# Shaping a minibinder against a DNA-binding protein

A lone cysteine sits among leucines on a helix of our target, a DNA-binding protein. The site around it combines hydrophobic helical surfaces with exposed strand edges.

Target sequence: MTQLQNKLPSLQEAELARLCSRELSAVLETRAESQQVSLTDKRGQIHNVSIPVSALRMLVDVLTELGEGNAVRLVPVGAEMTTQEVADLLNISRPTLIRLLDNGELPYHRTGNRRKIRYVDALAYRNKLVNQRHDALDELGALDQELGLGYE

Starting minibinder, 94 residues: SDSASVFLRLDFNGLSPEALKFLGKVLFEILATVAEAYGYRLSEVEVLFNVNGEGSELVIRFVSEDGDEDFAEILARIFKVILKRYELYRERAR

A model of the two together, with the target as the first chain:
């Protein structure tokens, strides 16, 4: 799988993403269905190609999500992983993963004899575990601040 | 083996320089992700940013370390593939 690992945007990045999303969206509203782009190769030869404006609108969607403070990841439609690949993604043993699958904690299906897990389902499970850790820490910090127990 | 490089020029009249710079960063990451899935390792060398007062031009230099003479056509196809083969996954991990 490719190396696009989006981390949560900083506040400054989120502000820039919101600005860029609004400006790009406005520019694209006046465009035809395709945008001409110029590609110049190393030898100086120019290649004029036409790309669909809808691809650029997907970029607006990415910027909008970053502007809301969300991390965004681009994944292949319908991508599936083996149990070993998912175990590696989750940093657990394969037998541990199989127990999770048997317990129904992570959706899967079979193709022949092999279990297959949709990539988006594996990512969702990983993020659930990370969010549970972060939510617990955030709740403790918010409680301390609200009650003032740690400052006095 | 020889590398192949392509400069992508996009004219985004109406975008501020700050927006263009951020857009170039995000665009490169997206295109590199899709290109790698098609066997091309992009090593972005420079994001060149030209501001001409009234119009702004985003110039991104893409380098394929595999030396493919059709790289420009492949990059153009990548734009088309994104809509059909990829979806956005949103993470609300704070």
């Amino acid at each position: 799988m490719t190396q696009l690992q989006n981390k949560l945007p900083s506040l400054q990045e989120a502000e820039l993403a919101r600005l860029c999303s609004r400006e790009l969206s406005a520019v694209l509203e006046t465009r035809a269905e395709s945008q001409q782009v110029s590609l110049t190769d190393k030898r100086g030869q120019i290649h004029n190609v036409s790309i669909p404006v809808s691809a650029l609108r997907m970029l607006v969607d990415v910027l909008t999500e970053l502007g809301e403070g969300n991390a965004v990841r681009l994944v292949p439609v319908g991508a599936e992983m083996t149990t070993q690949e998912v175990a590696d993604l989750l940093n657990i043993s394969r037998p541990t993963l199989i127990r999770l699958l048997d317990n129904g904690e992570l959706p899967y299906h079979r193709t022949g004899n092999r279990r297959k897990i949709r990539y988006v389902d594996a990512l969702a499970y990983r993020n659930k575990l990370v969010n549970q850790r972060h939510d617990a820490l955030d709740e403790l910090g918010a409680l301390d601040q609200e009650l003032g127990l740690g400052y006095e | 083996s020889d590398s192949a490089s392509v400069f992508l020029r996009l004219d985004f009249n109406g975008l501020s320089p700050e927006a263009l710079k951020f857009l170039g960063k995000v665009l490169f990451e997206i295109l590199a992700t899709v290109a790698e899935a098609y066997g091309y390792r992009l090593s972005e060398v420079e994001v060149l940013f030209n501001v001409n007062g009234e119009g702004s031009e985003l110039v991104i230099r893409f380098v394929s370390e595999d030396g493919d003479e059709d790289f420009a056509e492949i990059l153009a196809r990548i734009f088309k593939v994104i809509l059909k083969r990829y979806e956005l996954y949103r993470e609300r991990a704070r």

Every structure here is a computational prediction, and every outcome is calculated from its interface rather than measured. Residues belong to the binder unless identified as the target's.

## F7→D, L15→M, E29→D

What happens when two loop residues change and a helix 2 acid shortens? The combination is predicted to be advantageous and becomes the current lead.

D7 stops packing against target T40 but keeps their backbone hydrogen bond, which needs no ring. M15 trades target V27 for L24, and D29 touches target T2 as well as L4. No mutation can be credited alone.

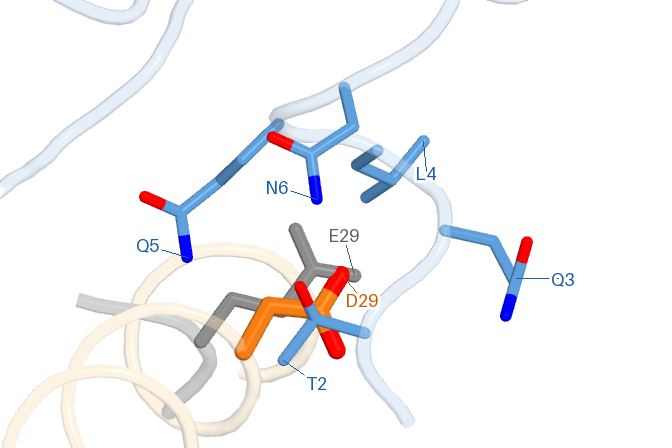
E29→D, with the old side chain gray, the new one orange, and target T2 through N6 blue. Throughout, dashed lines are the polar contacts of just the one model drawn; the text goes by what most predictions agree on, which may be fewer bonds.

## K25→R, A32→E, I82→L

How do two conservative swaps and an added acid fare? They are predicted to be tolerated, leaving the current lead unchanged.

R25 forms a salt bridge with target E13, E32 finds no lasting partner, and position 82 moves from target M58 to L74. A new salt bridge does not guarantee a net gain.

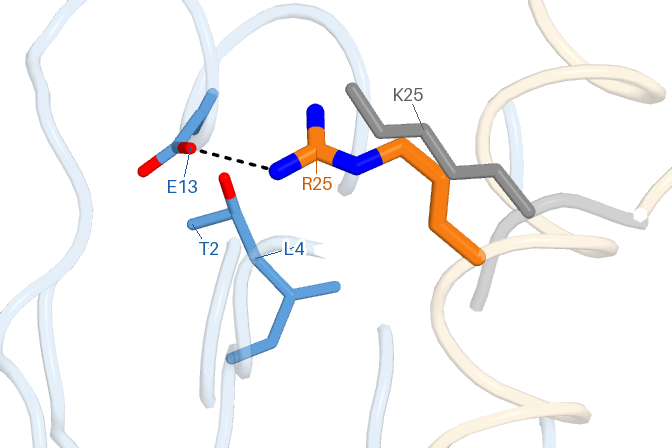
K25→R beside target T2, L4 and E13.

## D11→Q, N13→F, L27→W

What about a design with more aromatic rings? The predicted effect is neutral, so the current lead stays.

W27 reaches beyond target L59 to I51 and L56, but F13 only grazes the surface, and Q11 loses a backbone hydrogen bond to target R31. Position 27 appears to have room for hydrophobic bulk.

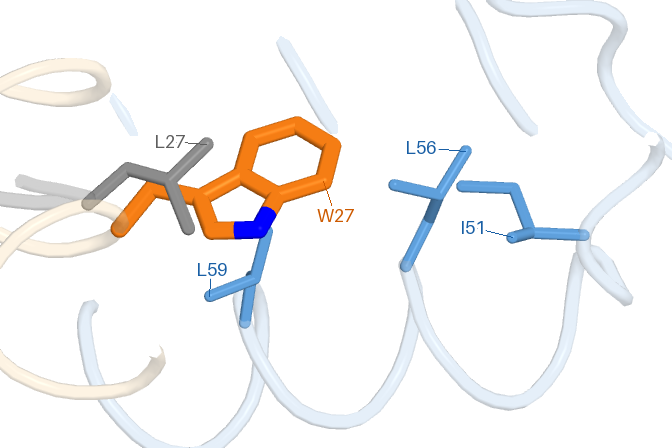
L27→W beside target I51, L56 and L59.

## S3→Q, F12→K, E36→M

Suppose a loop ring becomes a lysine while two other positions change? This is predicted to be damaging.

Q3 and M36 pick up target K42 and M1, but both position 12 and L23 lose their packing against target L24. A charged side chain is probably a poor cover for that leucine.

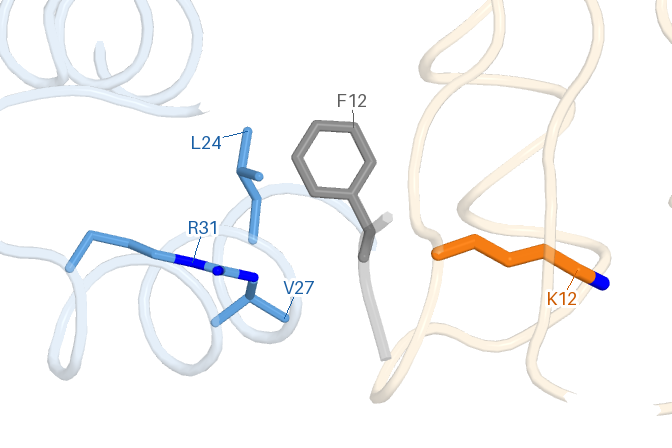
F12→K with target L24, V27 and R31.

## K25→R, L83→A, R94→N

What follows from shrinking a helix 3 leucine, revisiting R25 and changing the tail? The prediction is advantageous, and all three mutations enter the current lead.

L83 touches target A55, whereas A83 fits against target P52, S54 and A55, suggesting that a small side chain lets the helix settle closer. N94's backbone hydrogen-bonds to target N70, and D29 gains bonds to target Q5. R25 makes only glancing contact.

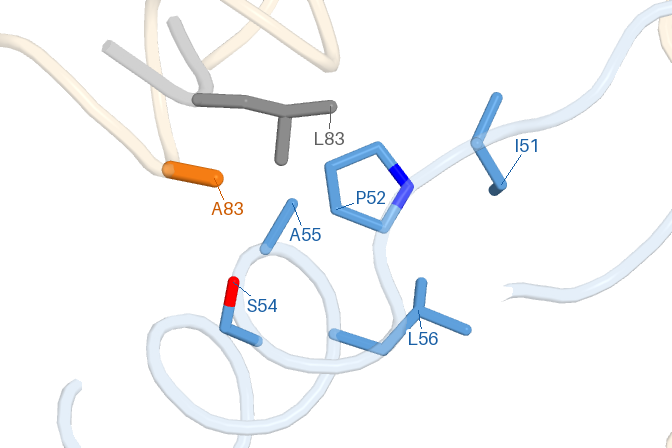
L83→A near target P52, S54 and A55.

## F22→L, Y86→E, E91→D

How does the interface respond to three smaller side chains? They are predicted to be severely damaging.

L22 loses the ring's contacts with target L4 and E13. E86 gives up tyrosine's packing across target L74, V75 and P76, a nonpolar stretch ill suited to an acid. D91 keeps its backbone bond but loses the salt bridge to target R73.

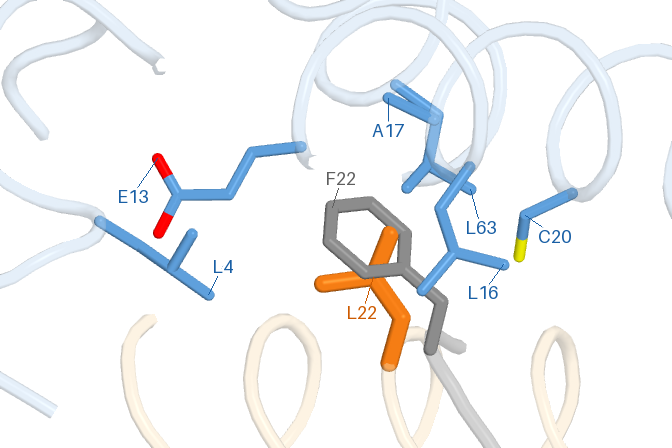
F22→L with target L4, E13, L16, A17, C20 and L63.

## F22→E, L23→Y, E87→Q

What if helix 2 takes an acid and a tyrosine while strand 3 drops a charge? The predicted damage is severe.

The binder cannot be placed reliably, so there are no new contacts to read. In the current lead, F22 and L23 cover target L16, C20, L24 and L63, a patch that plausibly disfavors charge or a bulky polar ring.

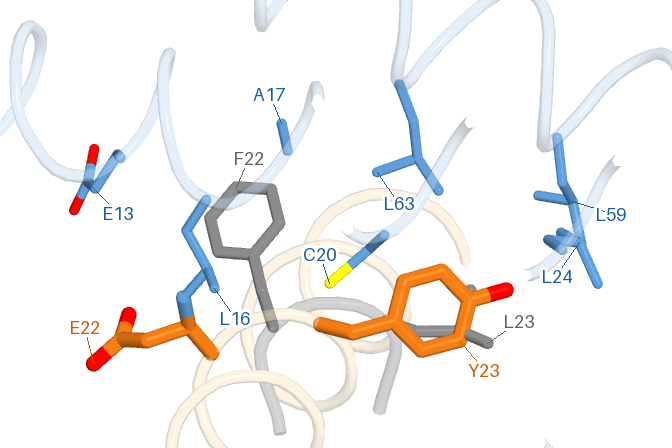
F22→E and L23→Y with target L16, C20, L24, L59 and L63.

## N13→D, M15→Q, L27→R

Does added polarity matter at these three positions? It is predicted to be highly damaging.

Again the modelled placement is uncertain. M15 and L27 ordinarily rest against target L24 and L59, respectively. Since a design with W27 is tolerated, arginine's charge is a likelier problem than its size, though the other mutations may contribute.

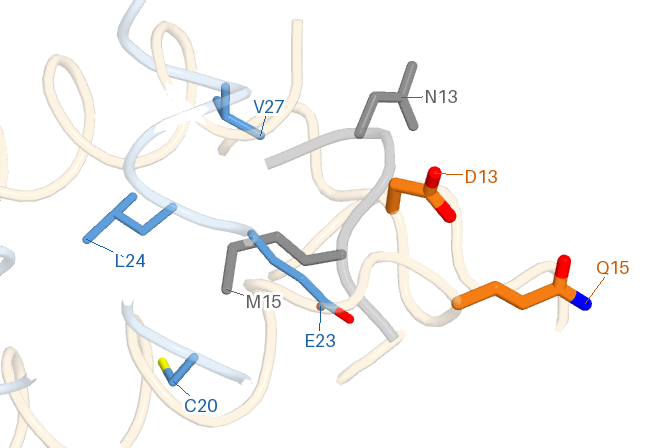
M15→Q and N13→D, overlaid on the earlier pose, with target C20, E23, L24 and V27.

## F22→M, R25→Q, A72→I, N94→D

How does methionine serve at position 22, alongside three other mutations? The set is predicted to be damaging.

M22 touches target C20 but, like L22, loses target L4 and E13, so hydrophobicity may not replace the ring's shape. I72 keeps alanine's partners, while D94 loses the bond to target N70.

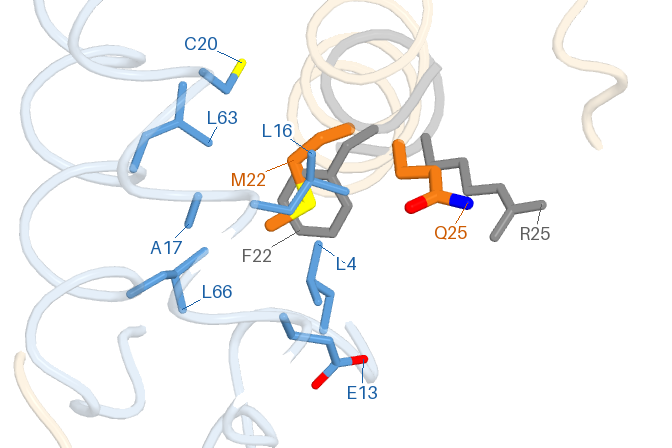
F22→M and R25→Q near target L4, E13, L16, C20 and L63.

## I30→A, F79→W, E87→D, R92→K

What comes of enlarging one side chain and trimming three? The computed effect is damaging.

W79 adds target V37, but A30 largely withdraws from target V62 and L74, probably leaving a gap. K92 loses backbone pairing with target A71. D87 preserves its position's contacts.

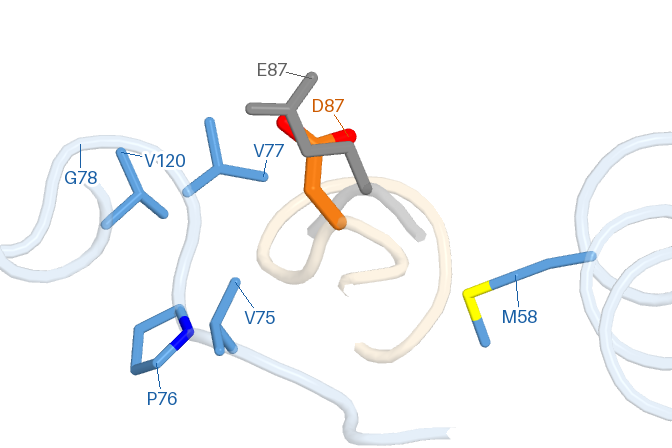
E87→D beside target V75, P76 and V77.

## I82→L, E87→R, R90→L

And if strand 3's charges are rearranged, with leucine at 82? These mutations are predicted to be damaging.

R87 keeps the backbone bond to target V75. L90 still touches target E65 but cannot form arginine's salt bridge, a plausible cost. Hydrogen bonds to target Q5 also disappear.

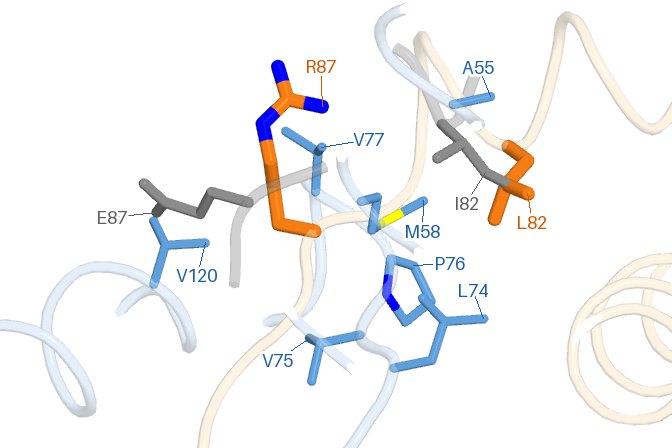
E87→R and I82→L with target A55, M58, V75 and V77.

## R9→I, A72→M, R85→K

What does replacing two arginines and lengthening an alanine do? It is predicted to be tolerated, without displacing the current lead.

I9 and K85 retain backbone bonds to target S38 and V77, which depend little on side-chain identity. M72 adds target D41, while I30 and A83 lose some packing, perhaps offsetting the gains.

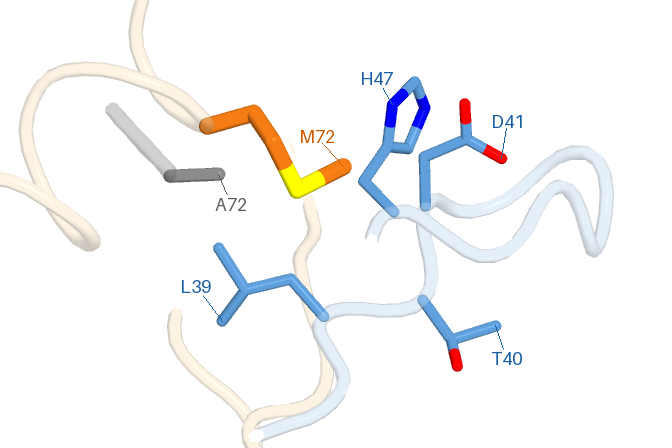
A72→M with target L39, T40, D41 and H47.

## L8→R, R9→Y, F79→M, R92→M

Where do two loop mutations and two methionines take us? To a design in which they are predicted to be damaging.

The binder shifts. R8 leaves hydrophobic target V37 and L39, and the binder's N-terminal segment loses backbone bonds to target S38, T40 and K42. M92 also lets go of target A71, so both strand edges are disturbed.

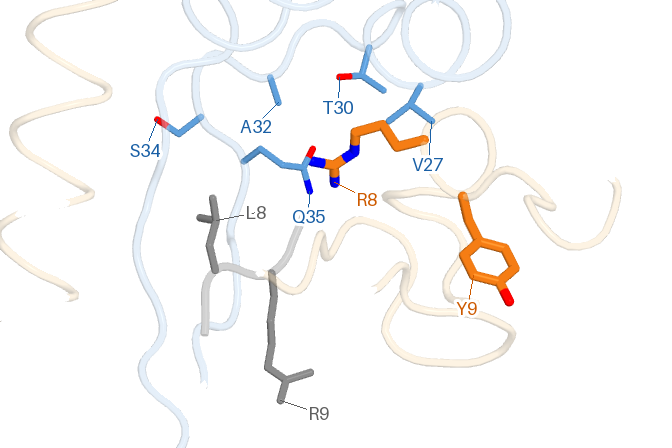
L8→R and R9→Y, with the old binder overlaid on the new pose, near target A32, S34 and Q35.

## S5→D, E18→T, K80→L, L88→R

What if charges change at four scattered positions? The outcome is predicted to be damaging.

L88 nestles among target D61, V62, V72 and L74, whereas R88 holds no stable contact, and the binder moves. That mostly hydrophobic pocket probably disfavors arginine, although this design does not isolate the effect.

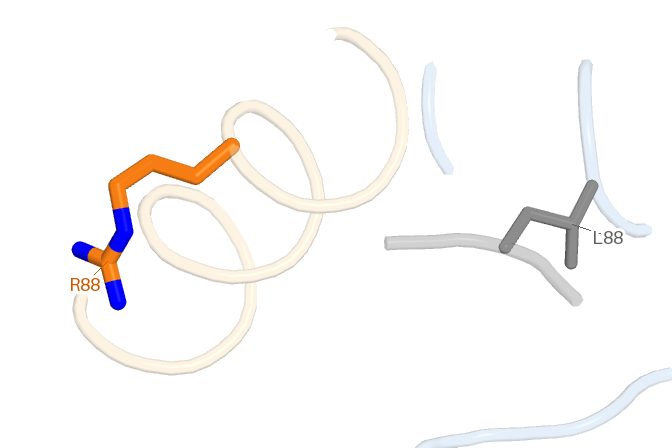
L88→R, with the old binder overlaid on the new pose.

## L8→V, L10→N, E87→R, E91→T

How does replacing two loop leucines and two strand glutamates turn out? It is predicted to be advantageous, making this the current lead.

T91 gives up the salt bridge to target R73 but packs against it, keeps its backbone pairing, and adds hydrogen bonds to target N6, A71 and R126. Threonine also suits strands. R87, seen earlier in a damaging combination, keeps the same contacts.

V8 and N10 disengage, and N-terminal bonds to target T40 and K42 vanish. Here strand 2 pairs with target S38 and T40 through L58, I60 and F62, which may explain why those losses are affordable.

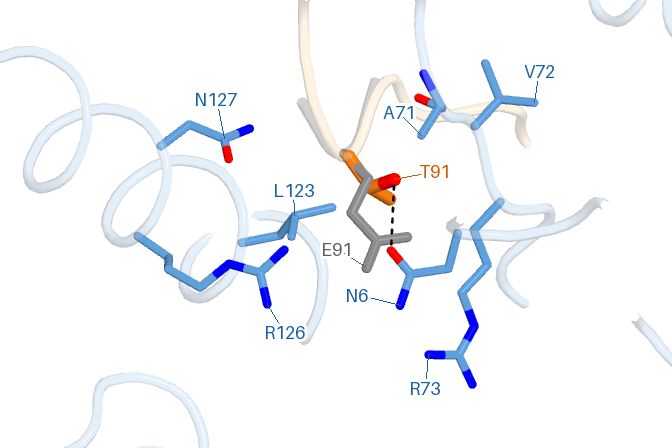
E91→T with target N6, A71, R73 and R126.

## What this target wants

That last design is the best overall, predicted to be far better than the start, with a confidently modelled interface. It carries F7→D, L8→V, L10→N, L15→M, K25→R, E29→D, L83→A, E87→R, E91→T and R94→N.

Final sequence: SDSASVDVRNDFNGMSPEALKFLGRVLFDILATVAEAYGYRLSEVEVLFNVNGEGSELVIRFVSEDGDEDFAEILARIFKVIAKRYRLYRTRAN

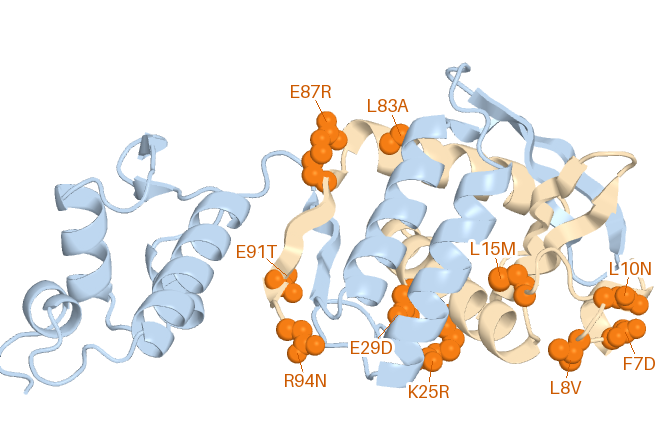
The final complex, with the target pale blue, the binder pale orange and mutated side chains as orange spheres.

The predictions favor backbone pairing along two target edges: S38 to T40, and A71 to V77. Along the latter, they favor a binder with aromatic Y86, hydrophobic L88, positive R90 facing target E65, and small, polar T91.

Against the target's helices, they favor an aromatic ring at binder position 22, hydrophobic side chains at 15, 23 and 30, and a small one at 83.

They disfavor charge at 12, 22, 27, 86 or 88, trimming F22 or I30, and losing strand pairing without a replacement. Because the mutations come in groups, each single-position preference remains an inference.